Side-chain swaps in a minibinder against a CarD-like protein

The target is a CarD-like/TRCF RNAP-interacting domain-containing protein from Candidatus Dependentiae: MFSLNEKVVYPGHGVARIKSLVKKTMAGKETTFYELTFLSKDVTVLVPTSNADSVGIRPLSSDEHIYTIFKLLAEPARRITHYEFTASNWNKRNKEYQNKLRTGSLTDLSEIYRDLRYIATQKELSFGEKNLLQQAEALLIEEVALVRQVSEEKAIEQLRSLCAAHRQKHTPEEFASKTKYIEIP

The starting binder has 89 residues: MSEEEWLELARELKRLIEDSGEEVRAEVIEVGGRRFIVLARKRRDSVLVGLLTPRGRPVIYVFNSPEDLSEEELRRLARELAEDEEARE

This is the structural model for those sequences.
Amino acid sequence: MFSLNEKVVYPGHGVARIKSLVKKTMAGKETTFYELTFLSKDVTVLVPTSNADSVGIRPLSSDEHIYTIFKLLAEPARRITHYEFTASNWNKRNKEYQNKLRTGSLTDLSEIYRDLRYIATQKELSFGEKNLLQQAEALLIEEVALVRQVSEEKAIEQLRSLCAAHRQKHTPEEFASKTKYIEIP
Amino acid sequence: MSEEEWLELARELKRLIEDSGEEVRAEVIEVGGRRFIVLARKRRDSVLVGLLTPRGRPVIYVFNSPEDLSEEELRRLARELAEDEEARE
């Protein structure tokens, strides 16, 4: 159960605040709603208190979880083979990423962000890939900035520098070697 | 507020309630002489209903099941939102 003025994460849409508890009678039954207002957009969402868990609403991450995410972002992204850039592999990967965005999991968002930042070192991102990267980054920045009590500018600097250090661990030769495996039938 | 501005806000609400590849149904309803846009998206175990009030305020309701949402209940919610907007004057 969430408290008044508590900041929570609504999956895929960002951080909201519990503005009030609202009671409404519907079909002779009284239902209590969380009234959520988003920090980054002018939208109100009313969610039954009984439905908050199934919607995936969660509290802000702990400082410890943020440090775990920083470690994850500094780790090497999974290896991306040449054939993963095909249209069919993109469709599969895009669906996987969309599913991860819908979970609202900070770990899932970080994996998307890490993967796409790594892919960006290997090629120009497609429009769809750029859009996913921007979505994952915006959600990460908002939560990290709030939890760590820093500006969004500082949060984005931290996130991007972690991935930049990771980029130095991958060379064109290492990527090309994986591509050669794909070419051997 | 102009009709064009109101419709643009409705398109923004539609984008907020949509999920990848899911269709959102939209209706215009009148309650107490005031016009609302209503958007509904069904999920397996819930329904999201977006309303744009006459003053362009977007509100999204999440219901536990389709049975909690009837046309009568929807019109009641819309009337409450309109009355709340007038009371804030």
């Amino acid at each position: 159960m969430f408290s008044l003025n508590e900041k929570v994460v609504y999956p895929g849409h960002g951080v909201a605040r519990i503005k009030s508890l609202v009671k409404k009678t519907m079909a002779g039954k009284e239902t209590t709603f969380y009234e959520l207002t988003f920090l980054s957009k002018d939208v109100t969402v009313l969610v039954p208190t009984s439905n908050a868990d199934s919607v995936g609403i969660r509290p802000l991450s702990s400082d410890e979880h943020i440090y775990t995410i920083f470690k994850l972002l500094a780790e090497p992204a999974r290896r991306i083979t040449h054939y993963e850039f095909t249209a069919s592999n993109w469709n599969k990967r895009n669906k996987e990423y969309q599913n991860k965005l819908r979970t609202g999991s900070l770990t899932d968002l970080s994996e998307i962000y890490r993967d796409l930042r790594y892919i960006a070192t290997q090629k120009e991102l497609s429009f769809g890939e750029k859009n996913l990267l921007q979505q994952a980054e915006a959600l990460l920045i908002e939560e990290v900035a709030l939890v760590r009590q820093v500006s969004e500018e500082k949060a984005i600097e931290q996130l991007r520098s972690l991935c930049a250090a990771h980029r130095q661990k991958h060379t064109p030769e290492e990527f090309a070697s994986k591509t050669k495996y794909i070419e051997i039938p | 507020m102009s009709e064009e501005e109101w419709l643009e806000l409705a398109r923004e609400l539609k984008r907020l309630i949509e999920d990848s590849g899911e269709e959102v149904r939209a209706e215009v309803i009148e309650v107490g002489g005031r016009r609302f846009i209503v958007l509904a998206r069904k999920r397996r175990d819930s329904v999201l209903v977006g309303l744009l009030t006459p003053r362009g305020r977007p509100v999204i309701y999440v219901f536990n099941s389709p049975e909690d949402l009837s046309e009568e209940e929807l019109r009641r919610l819309a009337r409450e939102l309109a009355e709340d907007e007038e009371a804030r004057e």

The site centres on target strand V43 to P48, which pairs with the binder's fourth strand. Target K24 and M26 meet the binder's second helix, and target K41 meets its first. All structures and outcomes here are computed predictions, untested by experiment. Each trial swaps binder residues in the running best, initially the starting design.

Trial 1. Is predicted binding enhanced by L77P?

Prediction: No, it is diminished. Binder L77 rests against target K24, and the variant has no reliable pose. Proline probably disrupts the second helix.

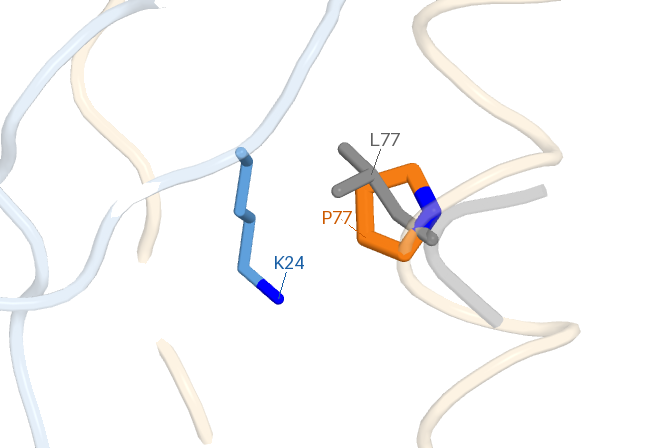
L77P overlaid on the earlier pose near target K24, with the old side chain gray, the new orange and target residues blue. The close-ups each come from a single predicted structure, whose polar contacts are dashed; only those that persist from model to model count as bonds in the text.

Trial 2. Do Y61V, F63Q and N64Y leave predicted affinity intact?

Prediction: No, it drops sharply. On the binder's fourth strand, Y61 touches target K24 and L46, and F63 touches target M26; the adjoining N64 hydrogen-bonds to target N51. The variant cannot be placed confidently, and no single swap can be blamed.

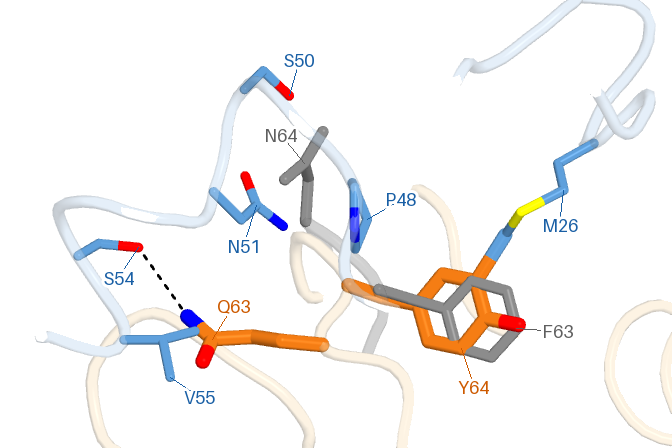
N64Y and F63Q with target M26, P48 and N51.

Trial 3. Assume V62F is introduced. Is binding predicted to drop?

Prediction: Yes, it drops. Binder V62 pairs its backbone with target L46 and leans on target V47. The variant's placement is uncertain; a ring may be too bulky here.

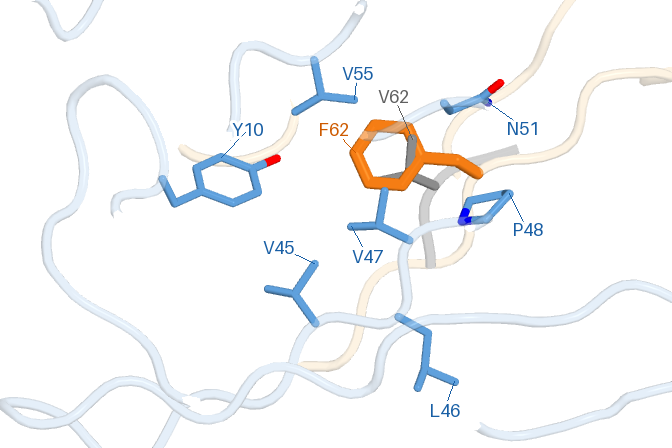
V62F with target Y10, L46 and V47.

Trial 4. How do V59L, V62L and F63S compare with the running best?

Prediction: They probably underperform it badly. Binder V59 only grazes target T44 and L46, so disturbed packing at 62 and 63 seems likelier to matter, though no dependable pose shows this.

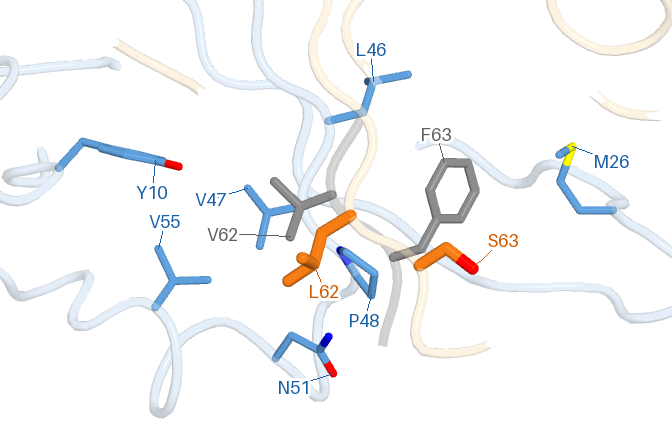
V62L and F63S with target M26 and V47.

Trial 5. Do E27R and V62I tend to improve or spoil modelled binding?

Prediction: They tend to improve it greatly, and both enter the running best. Binder I62 keeps valine's contacts and adds target Y10, V45 and V55, suggesting that its extra carbon fills a hydrophobic hollow. Binder L16 gains a backbone hydrogen bond to target H13, and binder F63 reaches target F33. Position 27, on the first strand, makes no steady contact either way, but neither swap is tested alone.

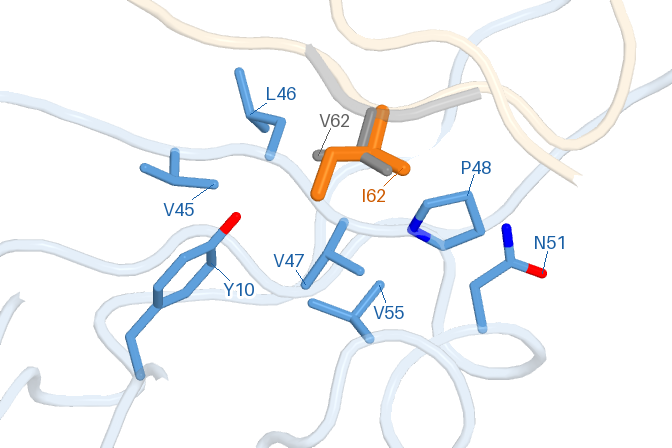
V62I with target Y10, V45, V47 and V55.

Trial 6. Is predicted binding enhanced by F63R?

Prediction: No, it is greatly diminished, with no reliable pose. The binder's ring lies against target M26 and F33, a nonpolar patch that probably suits charged arginine poorly.

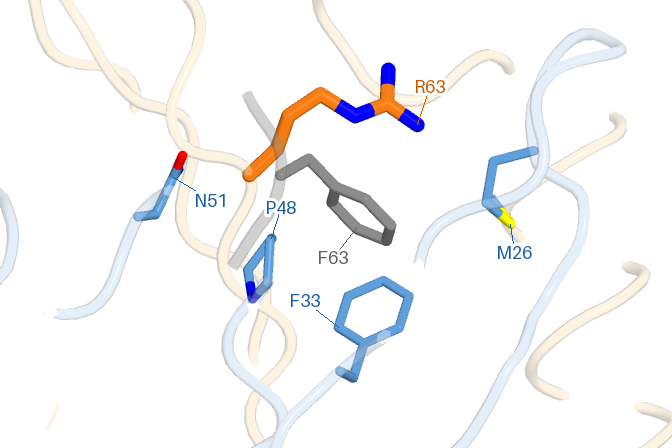
F63R overlaid on the earlier pose near target M26 and F33.

Trial 7. Do V31D, V59I and I62R leave predicted affinity intact?

Prediction: No, it falls steeply, and the pose becomes uncertain. Binder V31, on the first strand, and V59 have little or no target contact. Putting a charge among the target valines around binder I62 is a plausible cause, although D31 could also disturb the binder's fold.

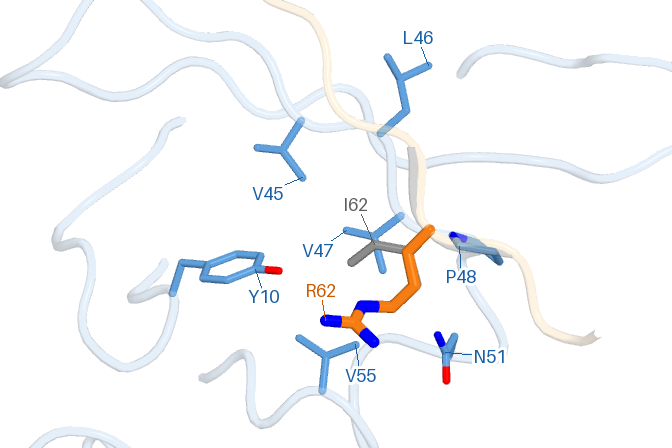
I62R with target V45, V47 and V55.

Trial 8. Assume L16I, Y61N and E80M are introduced. Is binding predicted to drop?

Prediction: Yes, severely. The binder's first-helix L16 touches target H13, K41 and V43, its Y61 touches target K24 and L46, and its second-helix E80 forms a salt bridge with that lysine. Methionine cannot keep the bridge, but the combined swaps and uncertain pose leave the cause open.

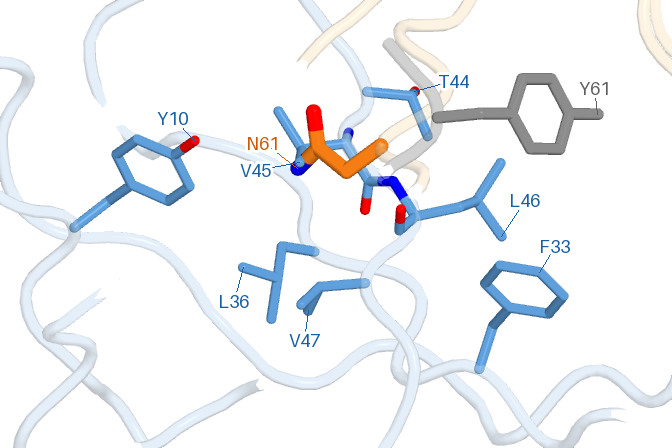
Y61N overlaid on the earlier pose near target F33 and L46.

Trial 9. How do D19N and I62G compare with the running best?

Prediction: They probably fall far short. The binder's loop residue D19 loses the charge that pairs with target R102, while glycine removes the side chain packed among the target valines. Either could explain why no convincing pose emerges.

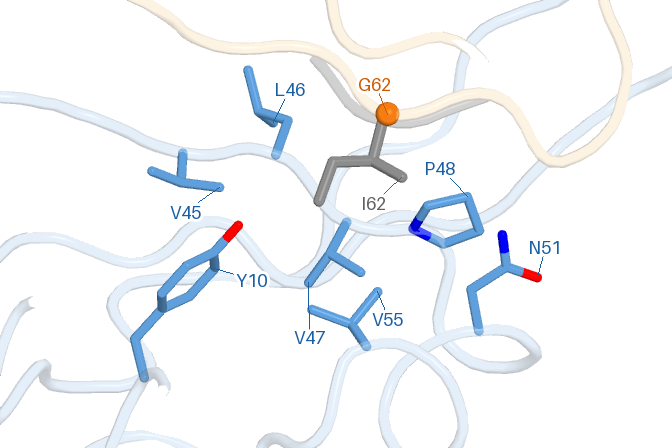
I62G overlaid on the earlier pose near target V45, V47 and V55.

Trial 10. Does P58R tend to improve or spoil modelled binding?

Prediction: It tends to improve it, and joins the running best. Like proline, this fourth-strand arginine touches target V43 and pairs with the backbone of target T44. It adds a hydrogen bond to the backbone of target D42, a likely source of the gain. Binder V59 also settles against target T44, while binder Y61 leaves target K24.

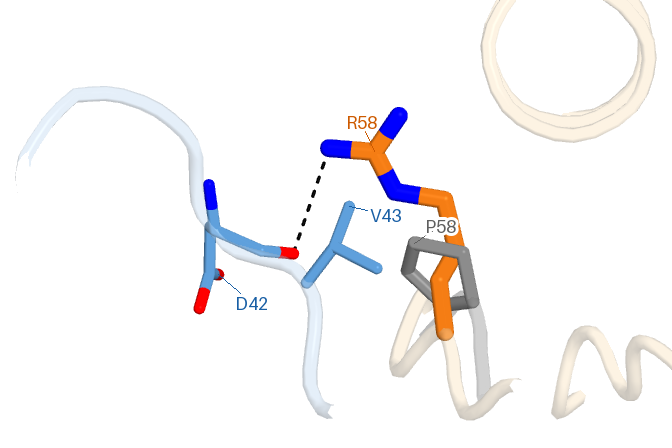
P58R with target D42 and V43.

Trial 11. Is predicted binding enhanced by E73V?

Prediction: No, it is much diminished. On the binder's second helix, valine still touches target M26 but loses glutamate's hydrogen bond to the backbone of target A27. Contacts with target H13 and P48 vanish too, so that bond may steady the wider interface.

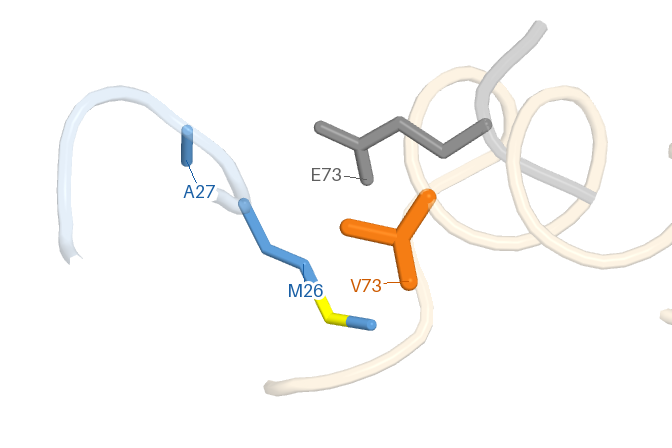
E73V with target M26 and A27.

Trial 12. Do G50P and I62R leave predicted affinity intact?

Prediction: No, it drops heavily, leaving no trustworthy pose. Binder G50 has no steady target contact, but proline could distort its third strand, and arginine again replaces the hydrophobic I62.

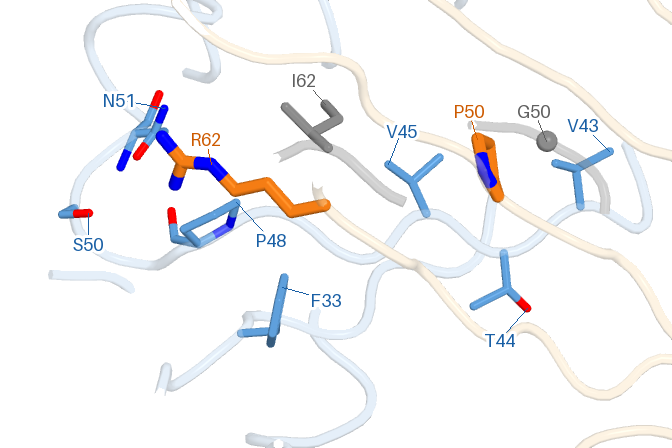
I62R and G50P overlaid on the earlier pose near target V43, V45 and P48.

Trial 13. Assume L16F, S46M and I60V are introduced. Is binding predicted to drop?

Prediction: No, it rises, and all three enter the running best. Binder F16 keeps leucine's contacts and adds target F38 and V45. Binder M46, on the third strand, reaches target V55, where serine had no steady contact. Binder V60 retains its backbone pairing and target V45 but gives up target V43, as does binder R58, which gains a salt bridge with target D42. Broader hydrophobic packing may explain the joint gain.

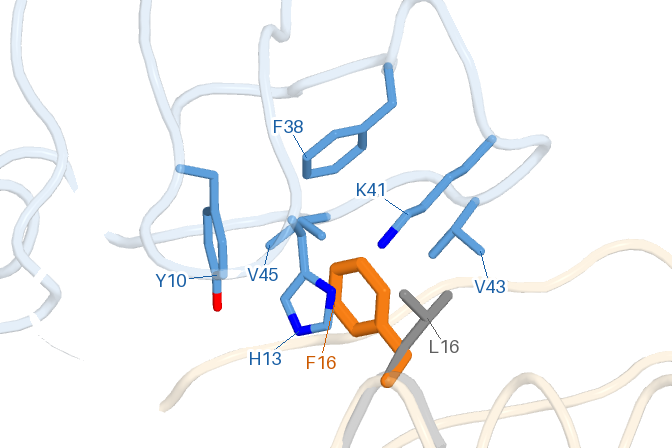
L16F with target H13, F38, V43 and V45.

Trial 14. How do R58Y and I62R compare with the running best?

Prediction: They probably do far worse. Backbone pairing survives, but binder Y58 loses arginine's bonds to target D42, binder R62 loses target V45, and binder M46 leaves target V55. Strand pairing alone seems insufficient.

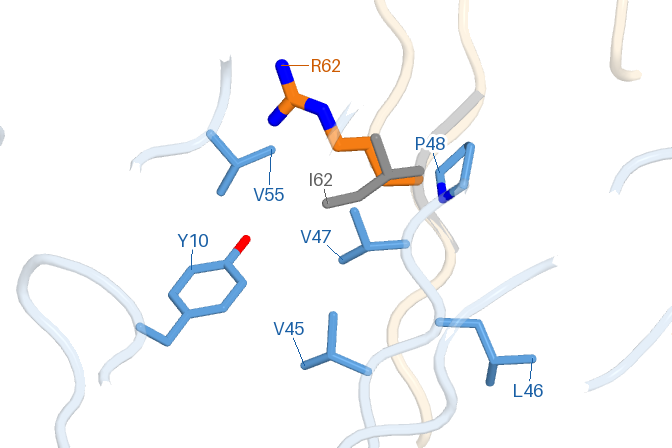
I62R with target V45, V47, P48 and V55.

Trial 15. Do F16V, L48K and R58Y tend to improve or spoil modelled binding?

Prediction: They tend to spoil it badly. Binder V16 keeps none of the ring's contacts, probably for lack of reach, and the salt bridges to target D42 and R102 disappear. Binder position 48, on the third strand, only brushes target Y10 either way. The blame cannot be apportioned.

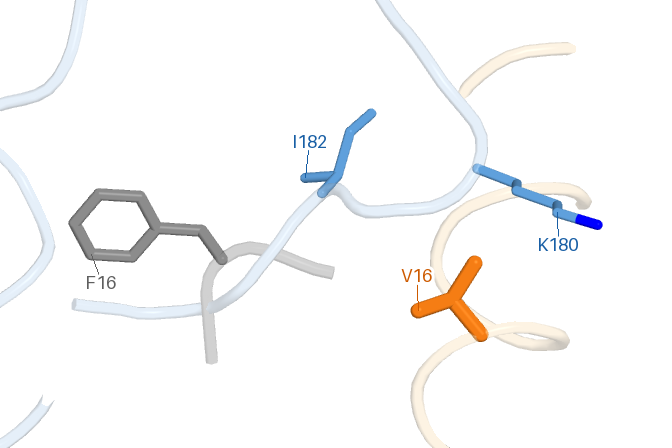
F16V with the old binder overlaid on the new pose, near target K180 and I182.

Trial 16. Is predicted binding enhanced by R43L, R58N and Y61F?

Prediction: No, it is essentially unaltered, and the running best stays. Binder position 43, on the second strand, makes no steady contact either way. Binder N58 trades target D42 for V43, and the salt bridge to target R102 goes. New contacts may compensate, including binder F61 with target K24 and binder R44 with target S54.

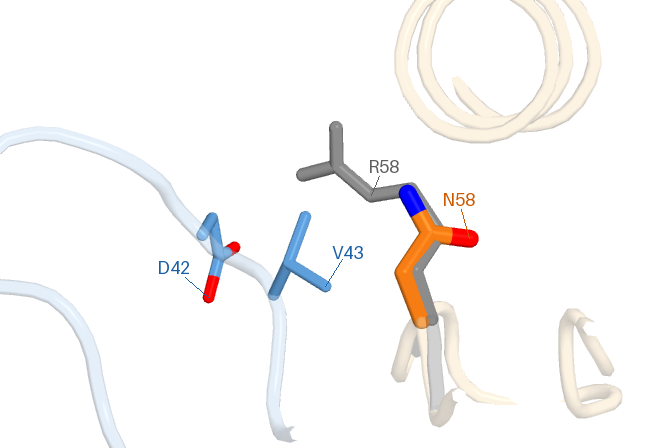
R58N with target D42 and V43.

Trial 17. Does E67R leave predicted affinity intact?

Prediction: Yes, it is about level, and the swap is not kept. This binder loop position only skims target A27 with either charge, which probably explains the tolerance.

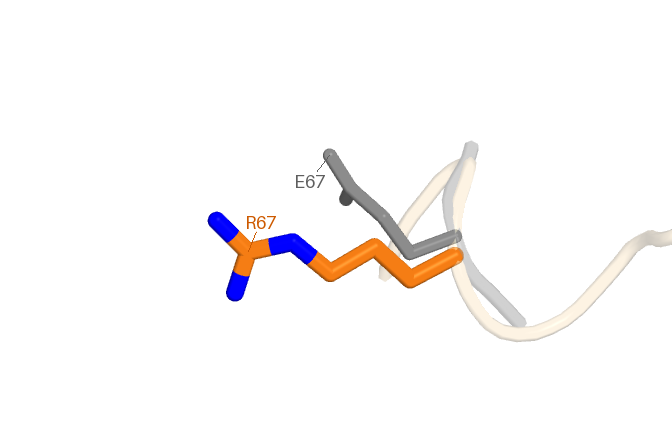
E67R, with no target residue close enough to draw.

Trial 18. Assume Y61I and F63Y are introduced. Is binding predicted to drop?

Prediction: No, it stays roughly level, and neither swap is kept. Binder I61 retains target L46 and picks up target F33, which binder Y63 releases while holding target M26. Hydrogen bonds to target R102 and A27 go and one to target S50 appears, so gains and losses may cancel.

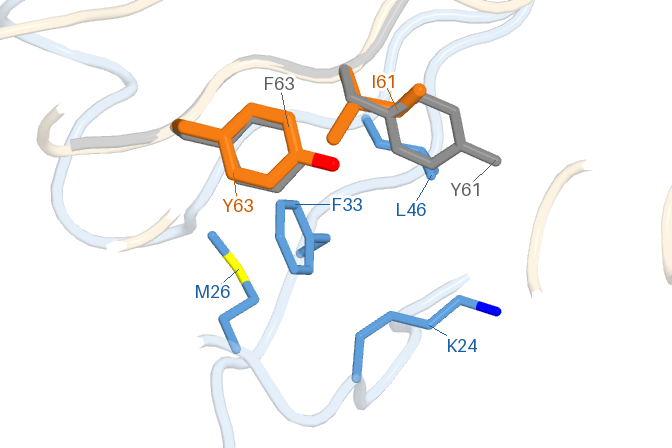
Y61I and F63Y with target K24, M26, F33 and L46.

The overall best comes from trial 13, carries L16F, E27R, S46M, P58R, I60V and V62I, and is predicted to far outperform the start: MSEEEWLELARELKRFIEDSGEEVRARVIEVGGRRFIVLARKRRDMVLVGLLTPRGRRVVYIFNSPEDLSEEELRRLARELAEDEEARE

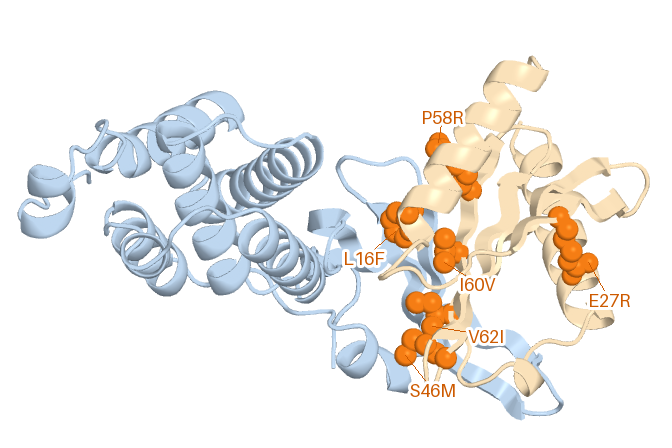
The final complex, with the target pale blue, the binder pale orange and changed side chains as orange spheres.

The predictions favor a binder strand whose positions 58, 60 and 62 pair with the backbone of target T44 and L46, surrounded by well-fitted hydrophobic side chains. These include isoleucine at 62, phenylalanine at 16 and methionine at 46, though each arrives alongside other swaps, plus an aromatic ring at 63 and a sizeable hydrophobic group at 61. At the edges, they favor binder R58 beside target D42 and binder E73 beside target A27, although other changes can apparently offset losing those bonds. The best design also keeps salt bridges from its D19 and E80 to target R102 and K24.

The predictions disfavor phenylalanine at binder position 62, arginine at 63, valine at 73 and proline at 77. Combinations that put arginine or glycine at 62, a polar nonaromatic residue at 63 or valine at 16 also fare poorly.